# Supplementary Note: Side-Chain Swaps in a Nanobody Against SsgA

## The target and its site

The target is the sporulation and cell division protein SsgA from Lentzea, an actinomycete; the chain used here may be only one domain of it. The binder is a nanobody, a single antibody domain that reaches its target mainly through three loops, CDR1, CDR2 and CDR3. Residues are numbered sequentially along each chain as shown.

Target sequence: MHGNEDKEITRHLSFSATSRPGASVGAVLRYSTASPYEVTATFTSPADGSVVTWSFARELLFDGLFVATGCGDVSVRPAPQDADVIHLELRSDHGHAVLSTPVSDVAEFLAETHRVVAPGDESLWFNFDQELHRLVETG

Starting nanobody: QVQLQESGGGLVQPGGSLRLSCAASGTDIDRLLLGWYRQAPGKERELVASILDERSIYYAESVEGRFTISRDNVKNTLYLQMNSLKPEDTAMYYCRDLVTNSWGQGTQVTVSS

Modelled complex:
């Protein structure tokens, strides 16, 4: 078994806000072997530099490349009129945004995460027995 | 430059089987995110099945249980095994890689008695 040293994949993407044509939002997608089921997206507004981070399942992002897939505040889907674009819908108490980006940029990120942790192998990066043992000793 | 070439289409009776192949060149297939799409006359292209690897596969509801997507990394080829074919499966079938956003030219499947 390979060691469980944490690894991280990072990709810089640009999203367009569908409500403000011509406006772009910089984003950083991250995947960490320390949280092997999840992806994070950190968005930076070009207008004021504000930053927000969202976390969601890697599988939600994969399924959303092909069919409208949503869980709670995050939805991913192919754009209704353009198979080359995906939509990421984000909802919060403070607002709602639909962001779009080329499907290939997201697919490349997902493919890279697959080469580091194959789908179905995520549990190899989490050792429940070690975590339980650690909690009993400290606690 | 990734190129995709489909083969294996043809005329088959209802209830029959076909196996489609999509040969990839220009990169190793395990670096790609692949899917099969189809388009019937007068309809939009629709997803049939997609594969990231053997544990991450999606099927459209209309084909689940009848079609099987797979790949062979040694032959650099994507497959679609189509069983229990129905007339509504008649379409041009396309292979697509989402990573490069590349499409093949298509192979015709016709299910008719």
């Amino acid at each position: 078994m390979h060691g469980n040293e944490d690894k991280e994949i990072t990709r810089h993407l640009s999203f367009s806000a569908t409500s403000r044509p011509g406006a772009s939002v910089g984003a950083v997608l991250r995947y960490s072997t320390a949280s092997p089921y999840e992806v994070t997206a950190t968005f930076t507004s070009p207008a004021d530099g504000s930053v927000v981070t969202w976390s969601f399942a890697r599988e939600l992002l994969f399924d959303g490349l092909f069919v409208a897939t949503g869980c709670g505040d995050v939805s991913v889907r192919p754009a209704p009129q353009d198979a080359d674009v995906i939509h990421l819908e984000l909802r919060s108490d403070h607002g709602h945004a639909v962001l779009s980006t080329p499907v290939s940029d997201v697919a490349e990120f997902l493919a890279e995460t697959h080469r580091v942790v194959a789908p179905g192998d995520e549990s190899l990066w989490f050792n429940f027995d070690q975590e339980l043992h650690r909690l009993v000793e400290t606690g | 430059q990734v190129q995709l070439q489909e083969s294996g289409g043809g005329l088959v009776q209802p209830g029959g089987s076909l196996r489609l192949s999509c040969a990839a060149s220009g990169t190793d297939i395990d670096r790609l995110l692949l899917g099969w799409y189809r388009q019937a006359p007068g309809k939009e292209r629709e997803l049939v099945a997609s594969i990231l690897d053997e544990r991450s596969i999606y099927y459209a509801e209309s084909v689940e249980g009848r079609f099987t997507i797979s790949r062979d990394n040694v032959k650099n080829t994507l497959y679609l095994q189509m069983n229990s074919l129905k007339p509504e499966d008649t379409a041009m079938y396309y292979c697509r890689d989402l990573v490069t956003n590349s499409w093949g030219q298509g192979t015709q499947v016709t299910v008719s008695s």

The site is mostly helical. Its center is greasy, built from the target's F62, L65, F66, V103, A107, L110 and A111. Charge surrounds it: acidic E59, D63 and E108, basic R115, and H114 nearby. A loop carrying A83 and D84 lies on one side, and the chain's tail, P119 to D121, on another.

In the starting model, the binder's L33 (CDR1), L47 (framework), S50 and L52 (CDR2) and L98 (CDR3) all contact F66, F62 or both. R96 in CDR3 reaches A83 and D84, and R55 in CDR2 reaches the tail.

All structures and all outcomes here are computed, and nothing was measured, so whether any of these designs really binds is unknown. Each round tests one or more swaps on the baseline, the best design so far, and only a predicted improvement replaces it.

## R55W

The first swap is in CDR2. In the baseline, R55 lies against P119 and G120, hydrogen-bonds to the backbone of G120 and forms a salt bridge with D121. Tryptophan offers a large aromatic surface but no charge.

In the R55W variant, the bond with the target is predicted to be weaker than in the baseline, which stays as it was. W55 keeps only the contact with P119, while neighboring S56 gains one with F62. The likely reason is the lost positive charge opposite D121.

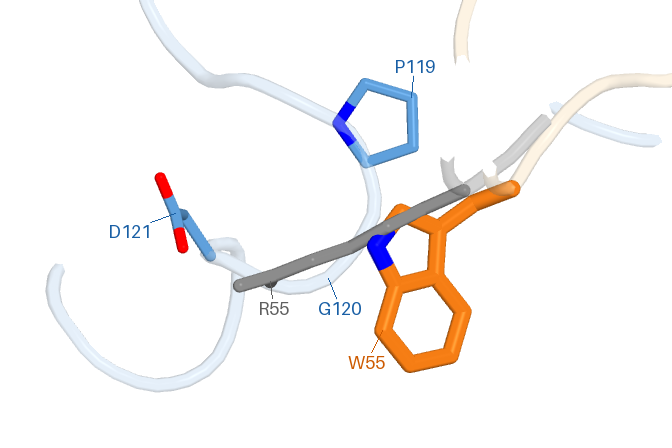
Close-up of R55W near target residues P119, G120 and D121, with the old side chain in gray, the new one in orange and the target in blue. These views use one predicted model apiece and draw its polar contacts as dashes; a bond that most other predictions lack is treated as absent in the text.

## R55S

The same arginine, with the same three partners, now becomes serine, which is small, polar and uncharged.

R55S / the target: predicted unfavorable. The baseline is again unchanged. S55 just grazes P119, and the links to G120 and D121 are gone. Serine is probably too short, and lacks the charge, to replace what arginine does here.

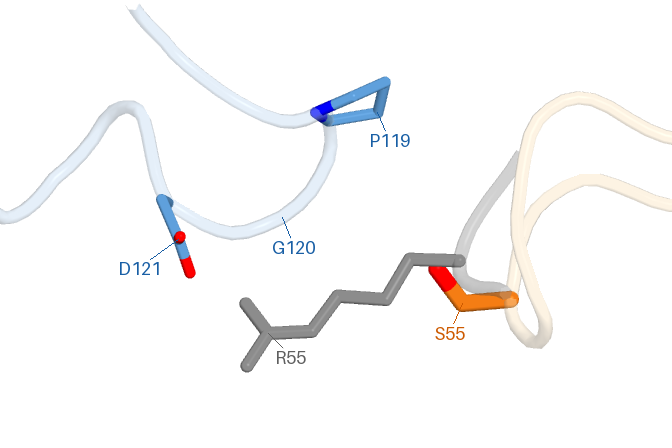
Close-up of R55S near target residues P119, G120 and D121.

## D53N, S56T, Y58W and R96Y

This round changes three CDR2 residues and one in CDR3. D53 hydrogen-bonds to H114 and touches P119, S56 also touches P119, and Y58 rests on V67. R96 contacts A83, hydrogen-bonds to its backbone and forms a salt bridge with D84.

Our model suggests that the four swaps together badly hinder recognition of the target. The baseline stands. The variant's placement on the target is too uncertain for its contacts to be read, so no single swap can be blamed. One plausible contributor is R96Y, which removes the positive charge facing D84.

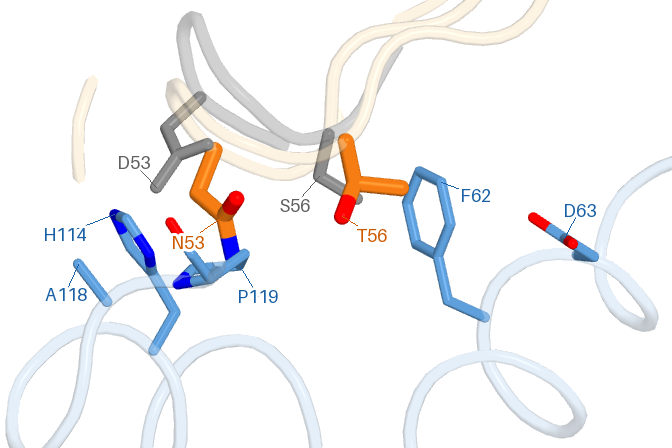
Close-up of S56T and D53N, with the variant laid onto the earlier design's pose, near target residues F62, D63, H114, A118 and P119.

## R31Y, L52I, R55D and L98N

All three loops change here. R31 in CDR1 sits near R115, a residue of like charge. L52 touches F62, H114 and P119, and R55 holds the tail. L98 in CDR3 is buried against L65, F66 and V103.

According to the structural model, this set sharply decreases binding to the target, and the baseline is kept. The binder settles in a shifted pose. Y31 finds no lasting partner, I52 rests on F62, F66 and A107, D55 moves to H114, and N98 only brushes A83 and D84. D53 gains a salt bridge with R115, which does not rescue the variant. The swaps cannot be separated, but polar asparagine is probably a poor replacement for leucine in a greasy pocket.

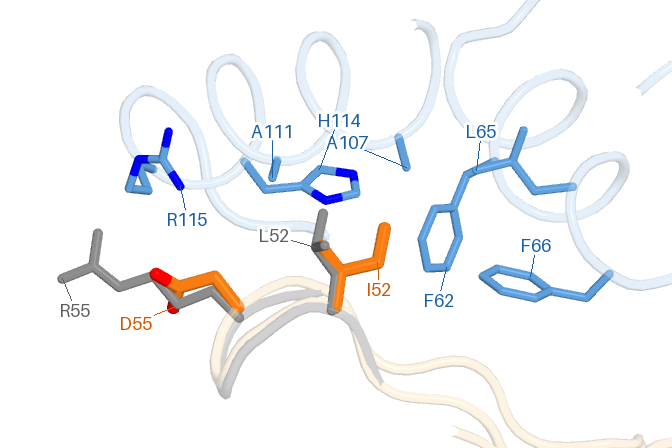
Close-up of L52I and R55D, with the old binder laid onto the new pose, near target residues F62, L65, F66, A107, A111, H114 and R115.

## R96Q

Now R96 is changed alone. It holds A83 and its backbone, and pairs with D84. Glutamine is polar and fairly long, but neutral.

In the R96Q variant, the bond with the target is predicted to be far weaker than in the baseline, so the swap is dropped. Q96 makes no steady contact with the target, and L33 and R55 lose their contacts with F62 and P119. Polarity alone does not seem to be enough beside D84; the positive charge appears to matter.

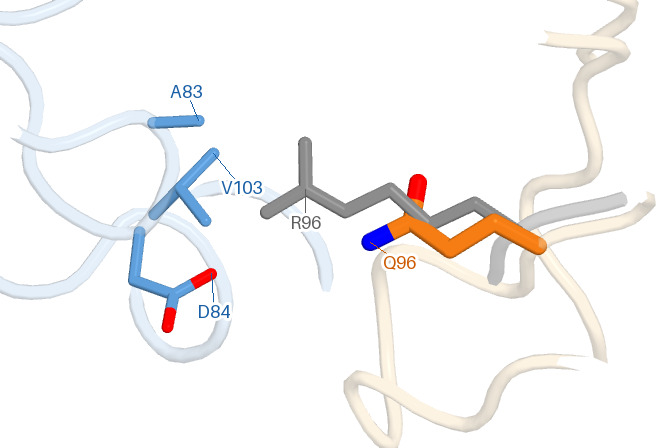
Close-up of R96Q near target residues A83, D84 and V103.

## R55K

Lysine keeps the positive charge of R55, the residue that bonds to G120 and D121 and touches P119.

R55K / the target: no effect is predicted, and the baseline does not change. K55 contacts only P119, and S56 gains F62. The model shows no salt bridge to D121, yet nothing is lost overall. Keeping a positive charge near this acidic residue may be what spares the design.

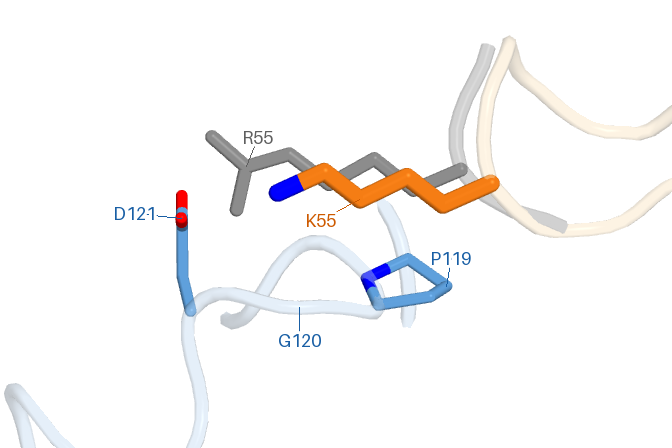
Close-up of R55K near target residues P119, G120 and D121.

## V99M

V99, in CDR3, rests on A107 and E108. Methionine is longer and still nonpolar.

Our model suggests that V99M enhances recognition of the target, and this variant becomes the baseline. M99 touches the same two residues. Elsewhere, R31 gains a backbone hydrogen bond to R115 and S56 one to H114, while R55 now contacts A118, the backbone of P119 and D121. The extra nonpolar bulk is a plausible cause, though the contacts at position 99 do not prove it.

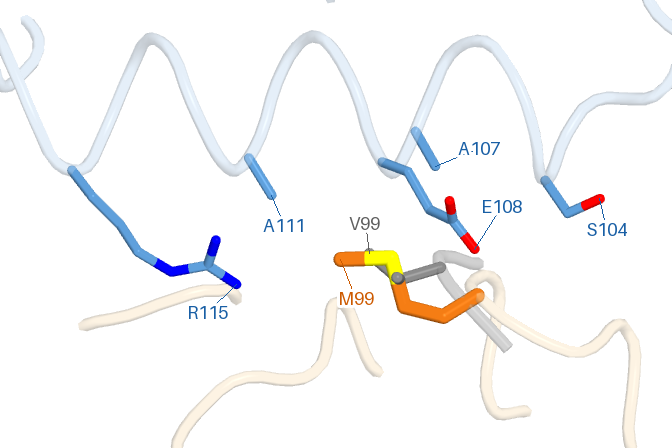
Close-up of V99M near target residues S104, A107, E108, A111 and R115.

## R96N

R96 still hydrogen-bonds to the backbone of A83 and pairs with D84. Asparagine is polar, neutral and shorter than glutamine.

According to the structural model, R96N greatly decreases binding to the target; the baseline holds. N96 has no steady partner, the pose shifts, and R31 and L33 lose their contacts with R115 and F62. New CDR2 contacts with F62 and V67 do not compensate. As with glutamine, the missing charge is the likely reason.

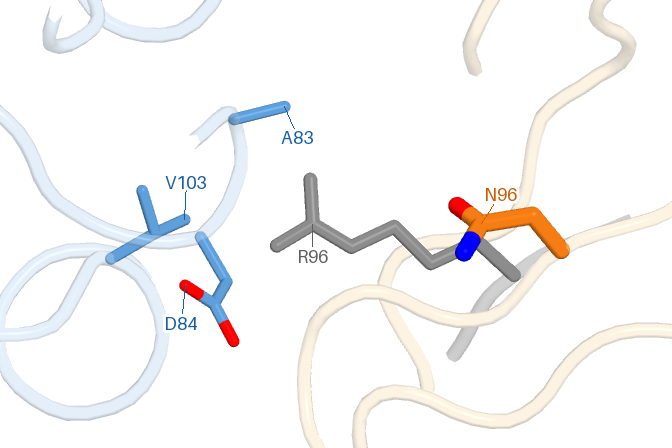
Close-up of R96N near target residues A83, D84 and V103.

## R55S, on the current baseline

This swap returns in a new context. R55 now touches A118, hydrogen-bonds to the backbone of P119 and keeps its salt bridge with D121.

In this R55S variant, the bond with the target is predicted to be much weaker than in the baseline, which remains in place. S55 merely skims A118 and P119. Once more, a short neutral side chain probably cannot replace the charged one.

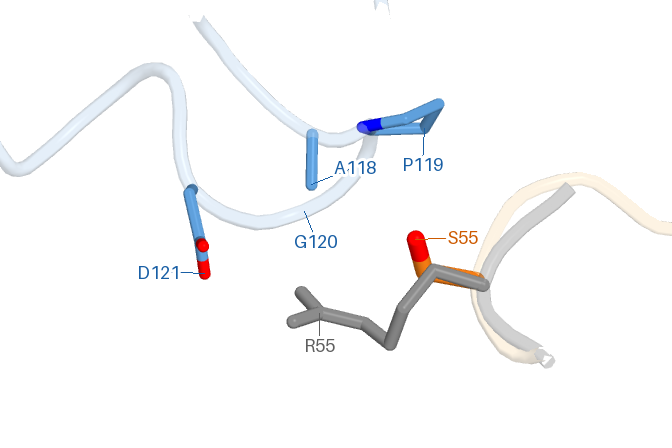
Close-up of R55S near target residues A118, P119, G120 and D121.

## R55D and M99V

R55 keeps its hold on the tail, and M99 rests on A107 and E108. This round reverses the charge at 55 and restores the original valine at 99.

R55D with M99V / the target: predicted strongly unfavorable. The baseline is retained. D55 barely meets P119, while V99 keeps both of methionine's contacts. R31 and S56 lose their hydrogen bonds to R115 and H114. The swaps are not separated, but a negative charge near D121 would be expected to repel.

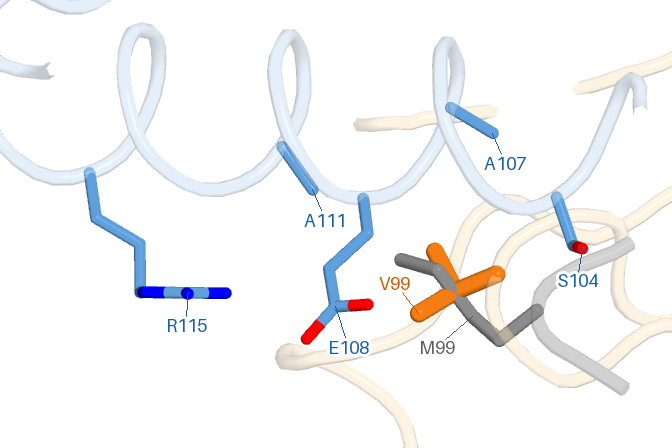
Close-up of M99V near target residues S104, A107, E108, A111 and R115.

## L33I and L98F

L33 touches F62 and F66, and L98 touches F66 and V103. Both replacements are nonpolar, one branched differently and the other aromatic.

Our model suggests that this pair hinders recognition of the target, so neither swap is carried forward. I33 trades F62 for A107, and F98 keeps both of leucine's partners. R31 loses its contacts with R115. The greasy contacts largely survive, so they do not clearly explain the result.

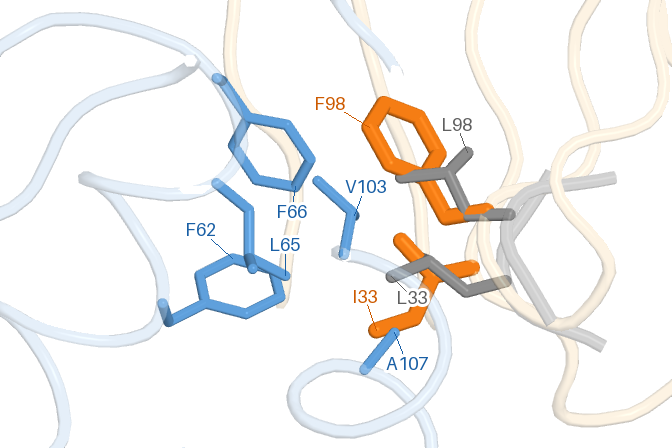
Close-up of L33I and L98F near target residues F62, L65, F66, V103 and A107.

## R31E and L33F

Both swaps are in CDR1. R31 lies against R115 and hydrogen-bonds to it through its own backbone, despite the like charges. L33 touches F62 and F66.

According to the structural model, the pair increases binding to the target, and both swaps enter the baseline. E31 makes only slight contact with R115, while F33 spreads over F62, L65, F66 and A107. A larger aromatic ring suits this greasy surface, and replacing like charge with opposite charge may also help; the round does not separate the two.

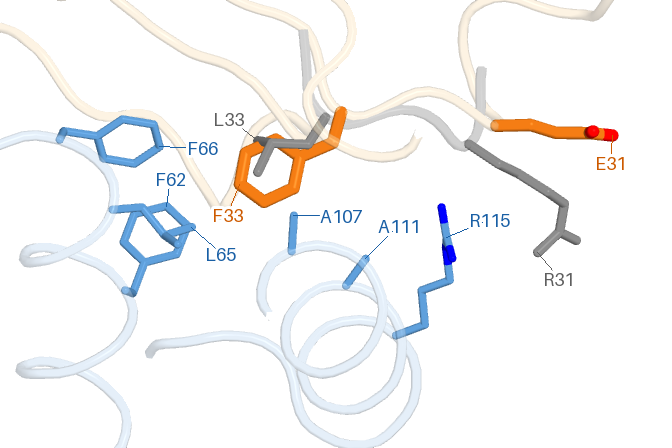
Close-up of L33F and R31E near target residues F62, L65, F66, A107, A111 and R115.

## M99I

M99 sits on A107 and E108. Isoleucine is also nonpolar, but branched and more compact.

In the M99I variant, the bond with the target is predicted to be about as strong as in the baseline, which keeps its methionine. I99 holds the same two residues, and Y58, L98 and N101 gain contacts with V67, A107 and D84. The two side chains probably offer similar nonpolar bulk.

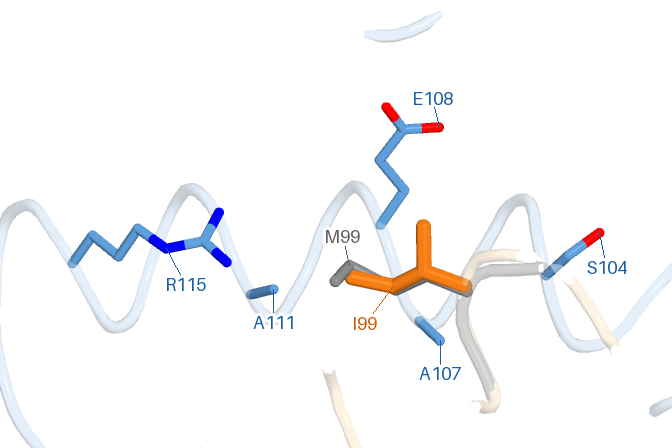
Close-up of M99I near target residues S104, A107, E108, A111 and R115.

## R55G and S56R

R55 holds A118, the backbone of P119 and D121, and S56 hydrogen-bonds to H114. Here the positive charge leaves position 55 and one appears at 56.

R55G with S56R / the target: predicted unfavorable, leaving the baseline as it is. G55 touches nothing steadily, but R56 forms salt bridges with E59 and D63. The pose shifts, and F33 swaps L65 for L110, A111 and H114. The new salt bridges apparently do not offset the round's losses, perhaps including the charge at 55.

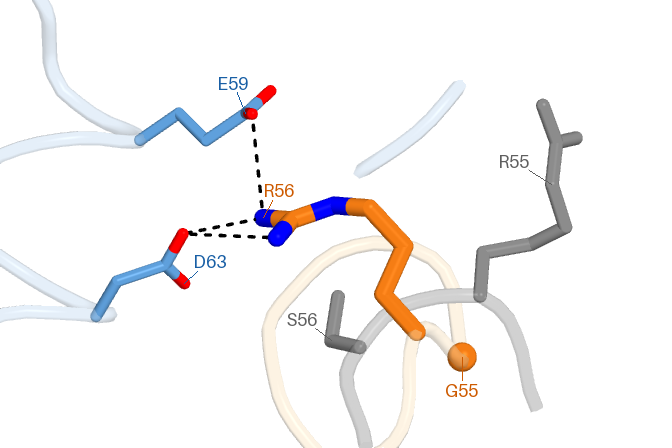
Close-up of S56R and R55G, with the old binder laid onto the new pose, near target residues E59 and D63.

## D53S

D53 has no steady contact in the current baseline. Serine removes its negative charge and shortens it.

Our model suggests that D53S does not affect recognition of the target, and the baseline stays. S53 makes no steady contact either, which fits the flat result.

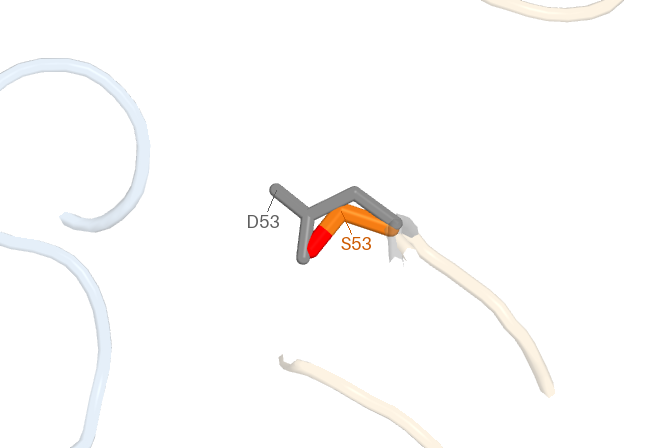
Close-up of D53S, with no target residue close enough to be drawn.

## S50F and L98F

S50, in CDR2, touches F66, and L98 touches F66 and V103. Both become phenylalanine.

According to the structural model, the pair decreases binding to the target by a wide margin, and the baseline is preserved. F50 still meets F66, but F98 keeps only V103, and F33 loses both F62 and F66. Added bulk may be crowding F33 out, though the round cannot say which swap is responsible.

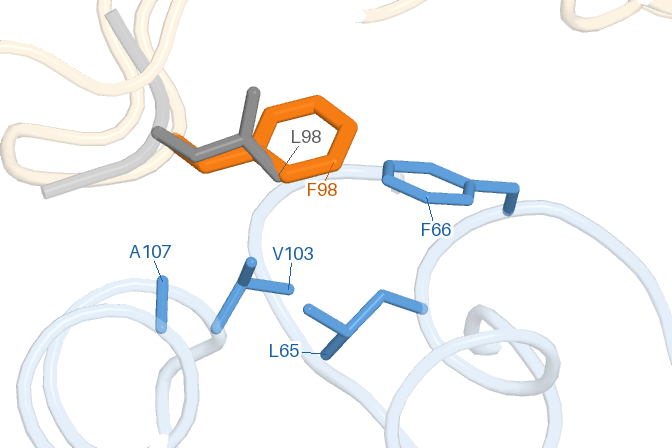
Close-up of L98F near target residues L65, F66, V103 and A107.

## D53S, E54A, S56R and M99I

D53 and E54 have no steady contacts, S56 hydrogen-bonds to H114, and M99 rests on A107 and E108. R55 is left in place.

In this four-swap variant, the bond with the target is predicted to be stronger than in the baseline, and the whole set is adopted. R56 forms salt bridges with E59 and D63. S53 touches E59 and hydrogen-bonds to D63 through both backbone and side chain, A54 grazes E59, and I99 adds A111. F33 gains L110, A111 and H114. Less negative charge and one new positive charge beside E59 and D63 are a likely cause. D53S and M99I were each neutral alone, but the credit still belongs to the set.

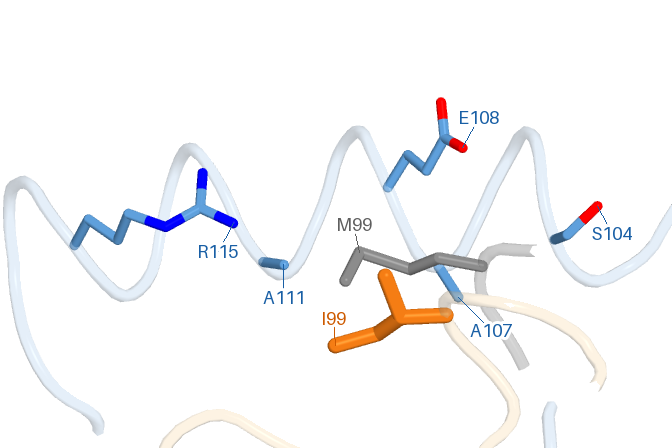
Close-up of M99I near target residues S104, A107, E108, A111 and R115.

## E31L, F33W, L34N and G35D

All four swaps are in CDR1. E31 now forms a salt bridge with R115, and F33 covers F62, L65, A107, L110, A111 and H114. L34 and G35 just graze F66.

This CDR1 set / the target: predicted highly unfavorable, and the baseline is not replaced. L31 and N34 have no steady contact, W33 keeps all of phenylalanine's partners except L65, and D35 still grazes F66. S53 also loses E59 and its backbone bond to D63. Losing the charge opposite R115 probably contributes, but the four effects cannot be separated.

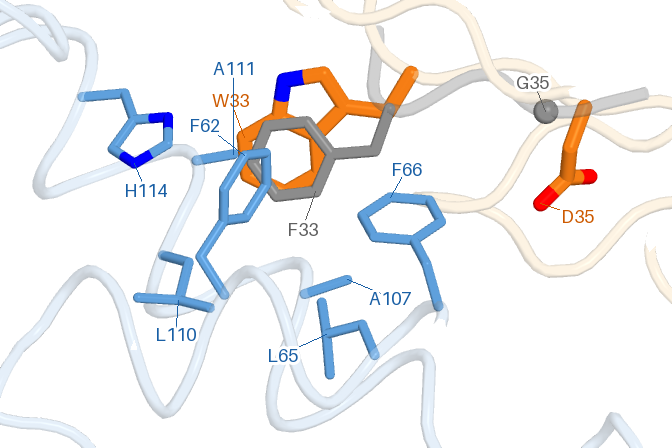
Close-up of F33W and G35D near target residues F62, L65, F66, A107, L110, A111 and H114.

## The resulting design

The best design overall is the one that entered that comparison as the baseline. It differs from the starting nanobody by R31E, L33F, D53S, E54A, S56R and V99I, and is predicted to bind far more strongly.

Final nanobody: QVQLQESGGGLVQPGGSLRLSCAASGTDIDELFLGWYRQAPGKERELVASILSARRIYYAESVEGRFTISRDNVKNTLYLQMNSLKPEDTAMYYCRDLITNSWGQGTQVTVSS

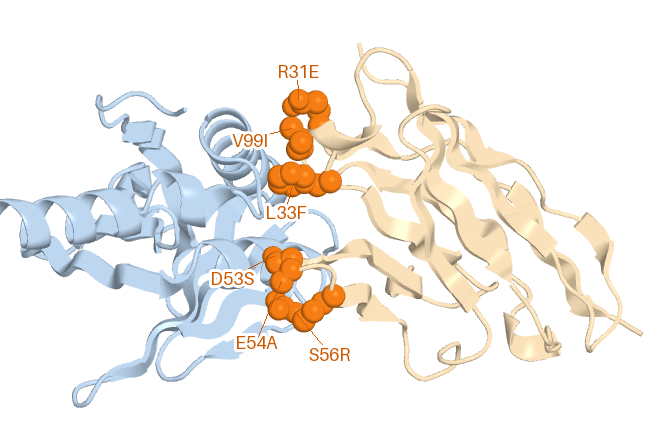
The whole final complex, with the target in pale blue, the binder in pale orange and the side chains that differ from the start as orange spheres.

## What this target wants from a binder

The predictions favor a nonpolar core ringed by matched charges. At position 33, phenylalanine is the best-supported choice for the surface around F62 and A107, although it arrived together with R31E. Leucine at 98 suits L65, F66 and V103; asparagine and phenylalanine there appear only in losing sets. Position 99 favors nonpolar bulk: methionine beats valine when tested alone, and isoleucine matches methionine.

Arginine at 96 has the clearest support. Glutamine and asparagine, each tested alone, are both predicted to be far worse, so its positive charge beside D84 is best left alone. Glutamate at 31 suits R115, though no round isolates it. Arginine at 56 can pair with E59 and D63, but it appears in one losing set and one winning set, so its own value is unsettled.

Position 55 favors a positive charge in the earlier designs: lysine matches arginine, while tryptophan and serine lose when tested alone. In the final model R55 is not among the main contacts, so its importance there is less certain.

The predictions advise against neutral side chains at 96, negative charge at 55, and, more tentatively, extra bulk at 50 or polar groups in the greasy center.